# A nanobody against the methyltransferase RlmH

A surface that mixes acidic, basic and nonpolar groups poses an awkward chemical problem: a side chain that suits one patch can be repelled by the next, and any polar group it buries needs a partner to replace water. This site, on the putative rRNA large subunit m3Psi methyltransferase RlmH from Pseudomonadota, was such a surface. The structures and binding effects described here, however plausible, were all computed rather than measured.

Target sequence: MRRREGEAILAALPPGALVIALDLGGHMPDSEALAGLVARWEESGKTLAYVIGGAEGLDPSVQARADQRLSLGPMTWPHFLVRGLLAEQLYRAQAIRTGHPYHRAWRP

Starting nanobody, 123 residues: QVQLVESGGGLVQAGGSLRLSCTASGRTSSIGAMAWFRQAPGKERDRVSAIIISNGGTWYHDSVKGRFTISRDNAKNTVYLQMNSLKPEDTAVYYCAAADKLGSLDPSLVDYWGQGTQVTVSS

Predicted starting complex, target first:
């Protein structure tokens, strides 16, 4: 099932897209690191394609195709919540780049 | 902080085989993925194959699928590209690339490039 899902994802990718894989096996940036990544992705001028792994994760072939591999943390999230978490983090990345007070850097 | 050195290029007749090697040195623990790119004269540098260090996942461009195999020897910090059934259109400079764990394999964003090795396939 995951292999067939991976094949479908690869076939559906827009031509020339910069592919960002969100998967539990990816590496987790903090919000400031993510803001830097987003700026570099936008600088490329390419369509950004976000591919979100389900509970079983993305097939390794999708991970290897991806231009960027990231995680939103070690916890397992329902797919719809991952979309919301991604949107919040992308908004926060924009706030960081423009100096908006929505984001304040801190460590617990 | 990471240096990549390619080897194994050369001249080969169509239908032949070559094996490219790329050895990483320096802070290699930071590397999350490695890839082979190629650039023919007048063309852009295109990704040929990639491998994920942590799980060994691989990807191949359709033009080389079934003919090329990427593999890694973790003990030697070396990635290989076995190229079989070579065609004249495979002629290019082949580049090793590596991305840190938060890095990218997009050619405009790659963290580390090797110097390149010429592969020439005669008809």
């Amino acid at each position: 099932m995951r292999r067939r899902e991976g094949e479908a994802i690869l076939a559906a990718l827009p031509p020339g897209a910069l592919v960002i894989a969100l998967d539990l096996g990816g590496h987790m940036p903090d919000s400031e690191a993510l803001a830097g990544l987003v700026a570099r992705w936008e600088e490329s001028g390419k369509t950004l394609a976000y591919v979100i792994g389900g509970a079983e994760g993305l097939d390794p072939s999708v991970q290897a195709r991806a231009d960027q591999r990231l995680s939103l943390g070690p916890m397992t999230w329902p797919h719809f919540l991952v979309r919301g978490l991604l949107a919040e983090q992308l908004y926060r990345a924009q706030a960081i780049r423009t100096g908006h007070p929505y984001h304040r850097a801190w460590r617990p | 902080q990471v240096q990549l050195v390619e080897s194994g290029g050369g001249l080969v007749q169509a239908g032949g085989s070559l094996r490219l090697s790329c050895t990483a040195s320096g802070r290699t623990s930071s590397i999350g993925a490695m890839a082979w790119f190629r650039q023919a004269p007048g063309k852009e540098r295109d990704r040929v194959s990639a491998i994920i260090i942590s799980n060994g996942g691989t990807w191949y461009h359709d033009s080389v699928k079934g003919r090329f195999t990427i593999s890694r020897d973790n003990a030697k910090n070396t990635v290989y590209l076995q190229m079989n059934s070579l065609k004249p259109e495979d002629t290019a400079v082949y580049y090793c690339a590596a991305a840190d764990k938060l890095g990218s394999l997009d050619p405009s964003l790659v963290d580390y490039w090797g110097q390149g090795t010429q592969v020439t396939v005669s008809s």

Numbering is sequential along each chain, not by an antibody scheme. At the start, the binder's CDR2 lay against the target helix carrying Q63, A64 and R65, while CDR3 followed target D67 and Q68 and reached H27 and R40. Binder framework residue R47 formed a salt bridge with target D67. Each variant was built on, and compared with, the best design so far, called the baseline.

## CDR2 beside the helix

The first swap, A50E, replaced a CDR2 alanine that only grazed target A64. It yielded a binder predicted to grip the target far less firmly than the starting design, and it was dropped. No reliable bound structure emerged. A long, charged side chain probably had neither room nor a partner so close to the helix.

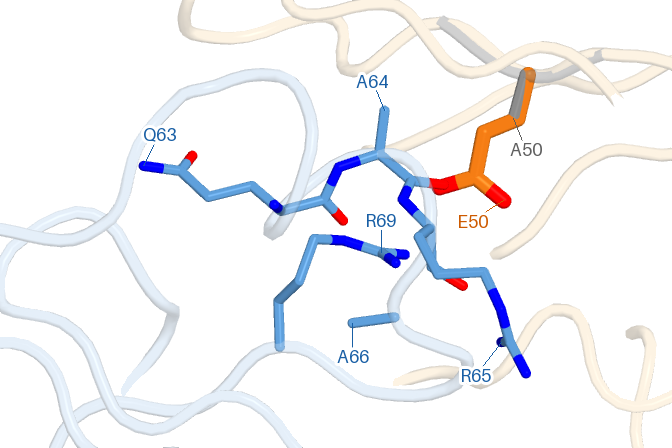
A50E laid onto the starting pose near target Q63, A64 and R65, with the old side chain gray, the new one orange and target residues blue. Here and below, any dashes link polar atoms that lie close in one sampled model; a bond that most other predictions lack is treated as absent in the text.

## CDR3 along the strand

K101A+L102S+D106V altered CDR3 residues that were all in contact with the target. K101 rested on target H27, L102 on H27 and P29, and D106 lay against L18, K46 and D67, forming a salt bridge with K46. The computed verdict was favorable, and this became the baseline.

A101 made a backbone hydrogen bond to target R69, S102 stayed on H27, and V106 sat against L18 and D67. Valine gave up the salt bridge but removed a negative charge beside D67 and offered L18 a nonpolar neighbor. That may have been a good trade, though no swap was tested alone.

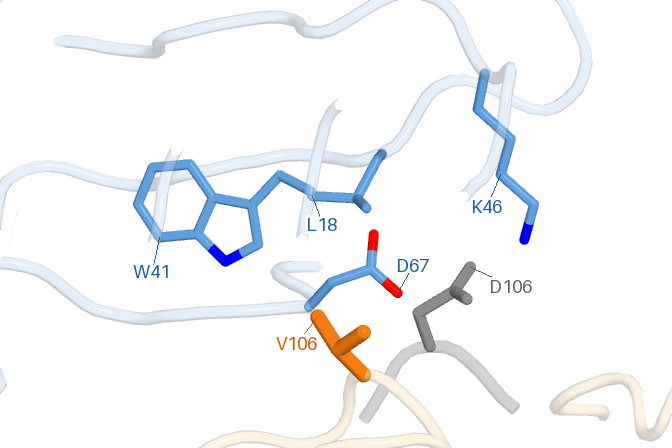
D106V among target L18, W41, K46 and D67.

A101Y then replaced an alanine whose only contact was that backbone bond to target R69. The model suggested that it enhanced recognition of the target, and it was carried forward. Y101 kept the bond, settled against target D23, G25 and R69, and hydrogen-bonded to D23 and Q63. Binder G103 shifted its backbone bond from target Q68 to R69. Tyrosine seemed well matched here, with a ring to cover the surface and a hydroxyl to satisfy polar neighbors.

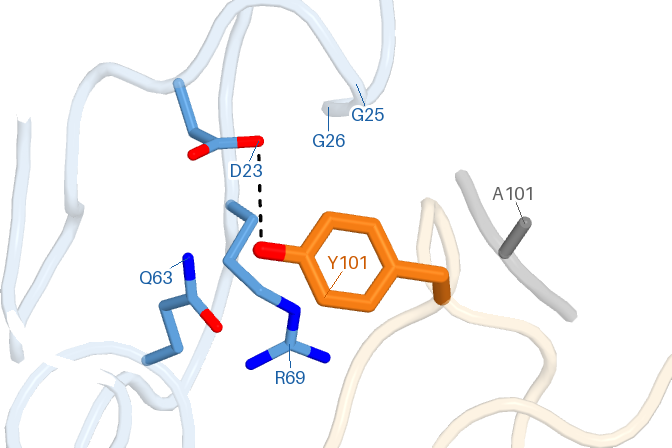
A101Y with target D23, G25, Q63 and R69.

## Both loops and the edge near R40

In G57M+L105N+V106Y, G57 had been skimming target P60 and A64, L105 had paired backbone to backbone with D67, and V106 had touched L18. The predicted grip was much weaker than the baseline's, and the swaps were discarded. The variant could not be placed with confidence. Crowding by methionine or tyrosine was plausible, as was the loss of a nonpolar leucine, but these could not be separated.

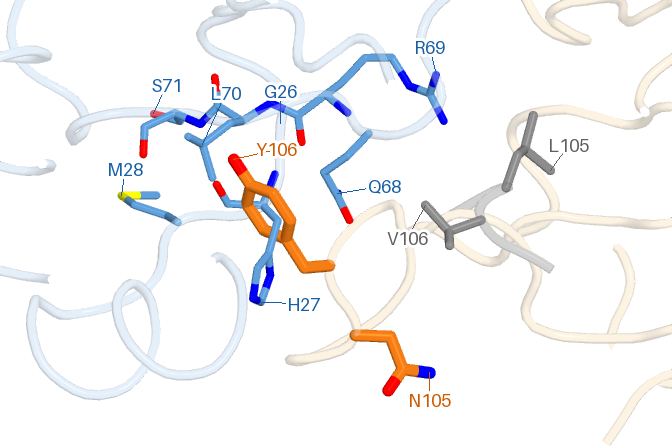
V106Y and L105N laid onto the baseline pose, with target H27, Q68, R69 and L70.

S108A removed the hydroxyl from a serine in light contact with target R40. Its effect on binding was computed to be about neutral, so the baseline kept serine. Alanine brushed R40 in the same way, suggesting that the hydroxyl contributed little.

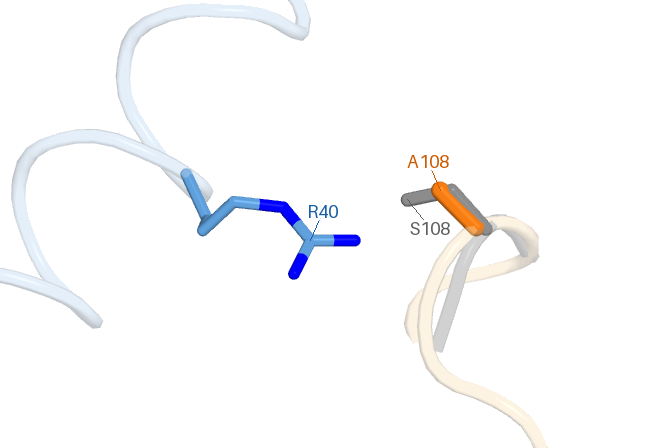
S108A beside target R40.

## The CDR3 turn and the helix face

S102G took away a side chain lying against target G26 and H27, at a residue whose backbone by then bonded to Q68. According to the model, it hindered recognition, and it was not kept. The backbone bond survived and new hydrogen bonds appeared elsewhere, but the G26 and H27 contacts disappeared. Binder Y101 also lost its hydrogen bonds to target D23 and Q63. Serine probably helped hold the neighboring tyrosine in place.

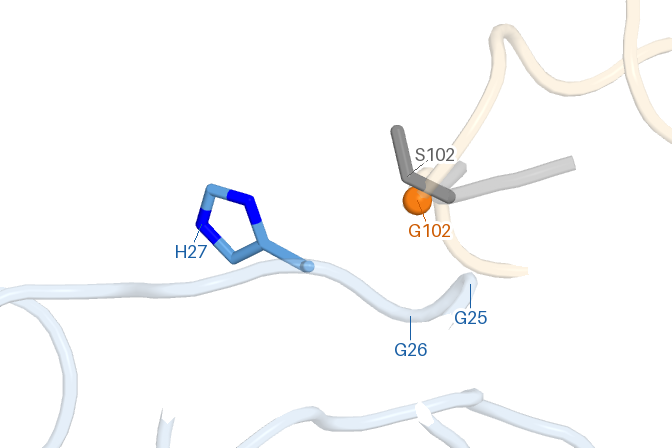
S102G beside target G25, G26 and H27.

G103A+S104G changed a glycine whose backbone bonded to target R69 and a serine at the fringe of D67 and Q68. This binder was expected to hold the target far less firmly, and the baseline stood. A103 lacked the R69 bond and only brushed Q68, G104 remained marginal, and binder Y101 again lost target D23. The turn may have needed a backbone shape that favors glycine at 103, although added flexibility at 104 could also have been responsible.

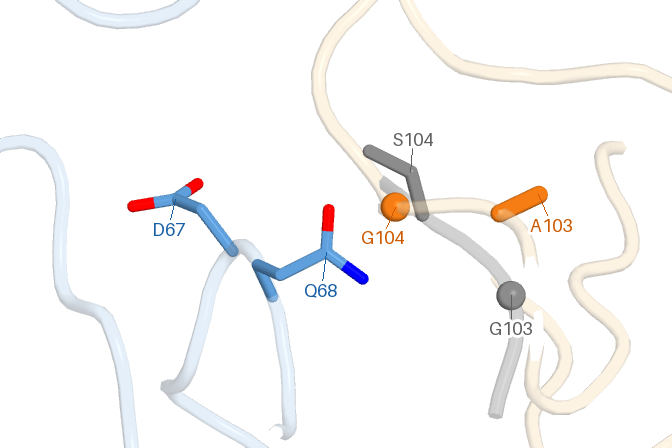
G103A and S104G next to target D67 and Q68.

T58N+W59Q+S108Q involved W59, whose ring lay across target A64 and R65, along with T58, just touching S61 and A64, and S108, near R40. The predicted effect was strongly unfavorable, and the variant was set aside. Q59 still reached A64 and R65, N58 stayed peripheral, and Q108 made no lasting contact. Glutamine may have been a poor substitute for a broad ring that can cover an alanine and stack with an arginine, but the other swaps could have shared the cost.

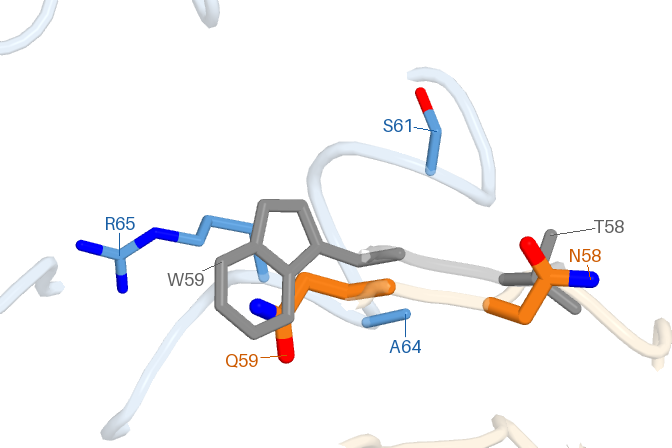
W59Q and T58N facing target S61, A64 and R65.

I52F+G57F+G103Y put aromatic rings where I52 had rested on target Q63 and A64, G57 had grazed P60 and A64, and G103 had bonded to R69. The model indicated much poorer recognition, and none was retained. It found no dependable binding mode. So much added bulk, especially in place of glycines, probably could not fit.

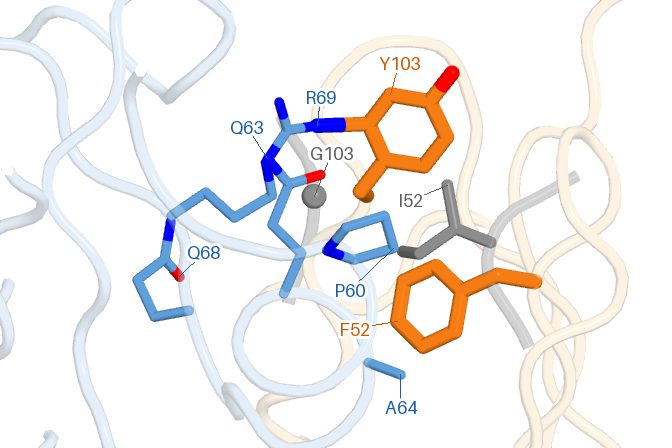
I52F and G103Y near target P60, Q63, A64, Q68 and R69.

## The rim and the surroundings of D67

T58L+D100A replaced a threonine at the margin of target S61 and A64 and an aspartate only lightly touching R69. The resulting binder was predicted to grip more firmly, and it became the baseline. Both new residues remained peripheral, with L58 also brushing target P60. Elsewhere, binder G103 regained its backbone bond to target Q68 and L105 leaned against D67. CDR3 may have seated more closely, but the contacts did not show why, or which swap mattered.

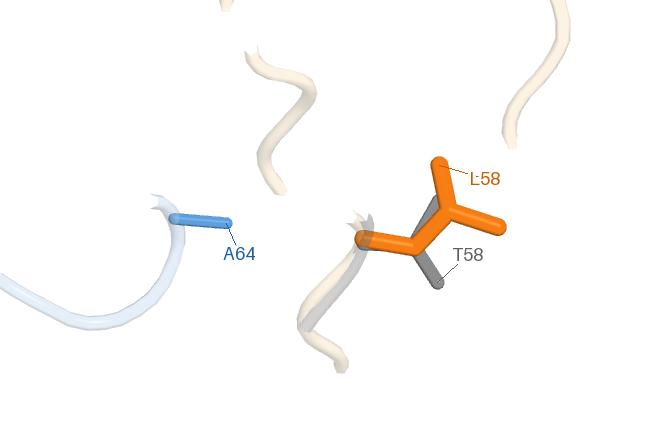
T58L near target A64.

S104D introduced a carboxylate where serine had made only glancing contact with target D67 and Q68. The computed call was strongly unfavorable, and serine stayed. No trustworthy complex was obtained. The larger side chain probably fitted poorly in this space, and its charge, close to D67, would have added repulsion.

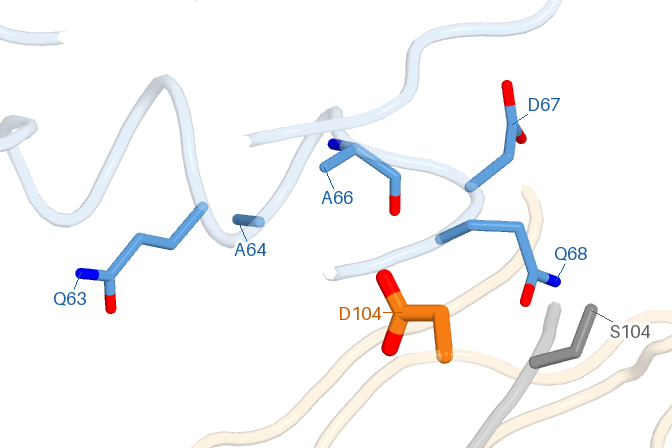
S104D near target A66, D67 and Q68.

## Y101 and its neighbors

I52L+L58G+Y101D changed I52, against target Q63 and A64, the peripheral L58, and Y101, which engaged D23, G25, Q63 and R69. The model suggested that recognition suffered greatly, and the swaps were rejected. L52 and G58 preserved their predecessors' contacts, whereas D101 kept only the backbone bond to R69. Losing the ring and bringing an acid toward target D23 was the likeliest cause, though it was not isolated.

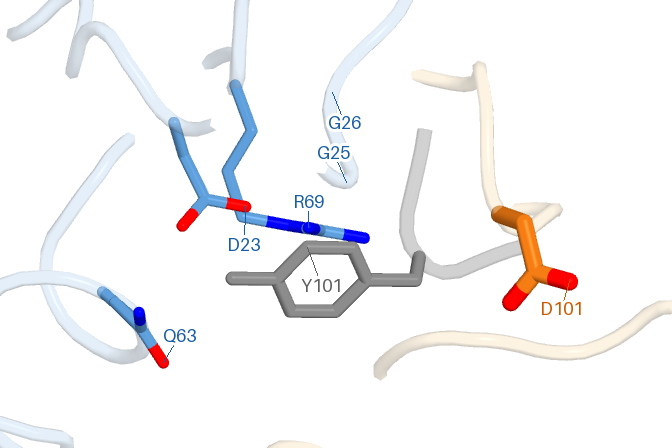
Y101D with target D23, G25, Q63 and R69.

S102G+S104T again removed the serine against target G26 and H27, while adding a methyl group to the serine near D67 and Q68. The predicted hold on the target was far weaker, and the baseline was unchanged. T104 hydrogen-bonded to Q68 and the D67 backbone, but G102 lost its side-chain contacts and binder Y101 let go of target D23. Since S102G alone had cost less, threonine apparently added a penalty despite its new bonds.

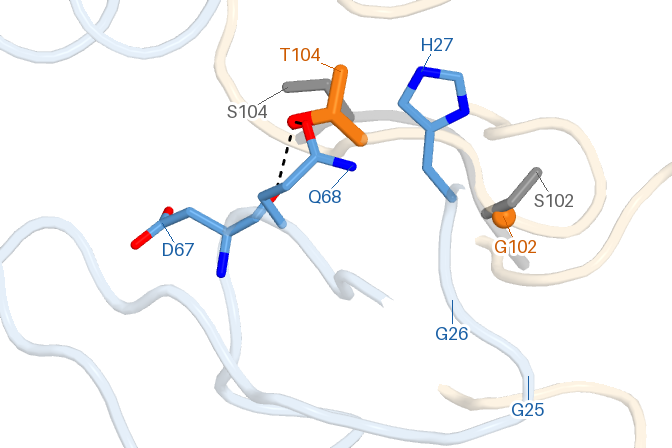
S102G and S104T with target G26, H27, D67 and Q68.

S102Y+L109Y enlarged S102, on target G26 and H27, and L109, on R40. The computed assessment was unfavorable, and the pair was not adopted. Y102 spread over target G26, R69, L70 and S71 and hydrogen-bonded to D23, while Y109 stayed on R40 and bonded to E43. Binder Y101, however, lost D23 and G25. The adjacent tyrosines appeared to compete for one site, although a cost from L109Y could not be excluded.

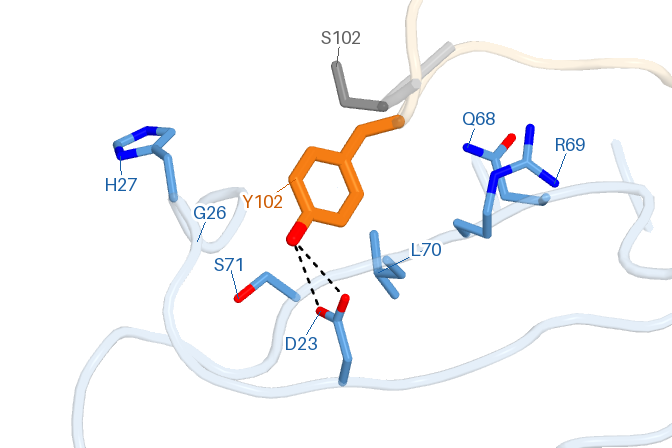
S102Y among target D23, G26, R69, L70 and S71.

## Position 104 and the helix face

S104V exchanged the serine bordering target D67 and Q68 for a branched, nonpolar residue. The model pointed to a large loss of recognition, and the swap was dropped. It gave no credible docked structure. Valine is uncharged, so repulsion could not be the whole story at 104. Together with the aspartate and threonine variants, this suggested a cramped, polar space.

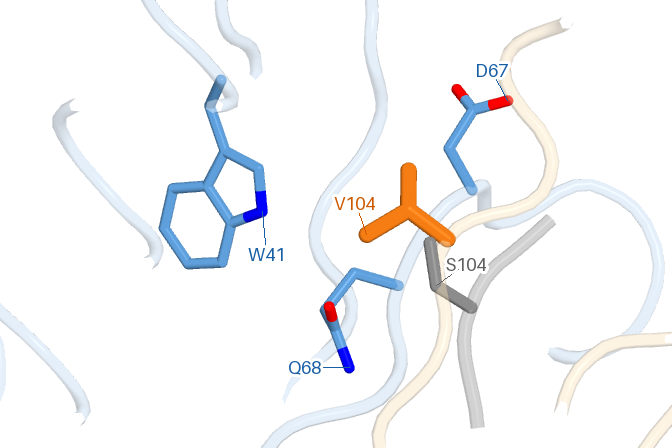
S104V near target W41, D67 and Q68.

L58D+W59L+S104D changed L58, grazing target P60, S61 and A64, W59, covering A64 and R65, and S104, beside D67 and Q68. This binder was predicted to grip much less firmly and was not kept. Its placement was too uncertain to assign contacts. S104D had done the same alone, so the result said little about the CDR2 swaps.

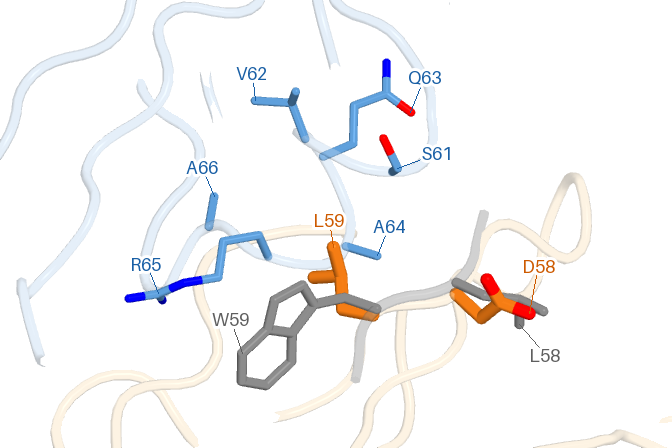
W59L and L58D laid onto the baseline pose, along target S61, Q63, A64 and R65.

## What this target wants

The best design carried T58L+D100A+K101Y+L102S+D106V. It was predicted to bind far better than the starting nanobody, with a confidently modelled interface.

Final sequence: QVQLVESGGGLVQAGGSLRLSCTASGRTSSIGAMAWFRQAPGKERDRVSAIIISNGGLWYHDSVKGRFTISRDNAKNTVYLQMNSLKPEDTAVYYCAAAAYSGSLVPSLVDYWGQGTQVTVSS

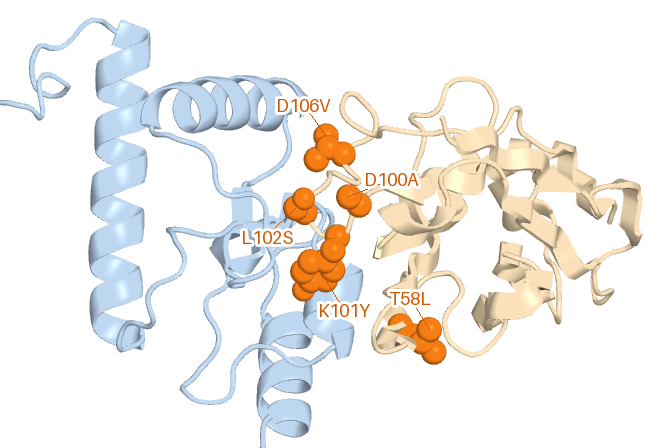
The final complex, with the target pale blue, the binder pale orange and the side chains that differ from the start shown as orange spheres.

The predictions favored a CDR3 that followed target D67, Q68 and R69 through backbone hydrogen bonds from binder positions 101, 102, 103 and 105. The clearest side-chain preference was tyrosine at 101, reaching target D23 and Q63. It was best supported by a compact turn, with serine at 102, glycine at 103 and serine at 104. Valine at 106, against target L18, and the peripheral L58 and A100 belonged to favored combinations but were never tested alone.

On the helix, the favored design kept binder I52 and W59 as nonpolar cover for target A64, with N55 bonding to Q63 and R47 pairing with D67. Binder L109 lay against target R40, and position 108 accepted serine or alanine.

The predictions argued against glutamate at binder position 50, anything larger than serine at 104, and acids near target D23 or D67. Combinations that filled the glycines at 57 or 103 or replaced W59 also fared badly. Extra contacts were no guarantee of better predicted binding, and every variant that pulled Y101 away from target D23 was disfavored.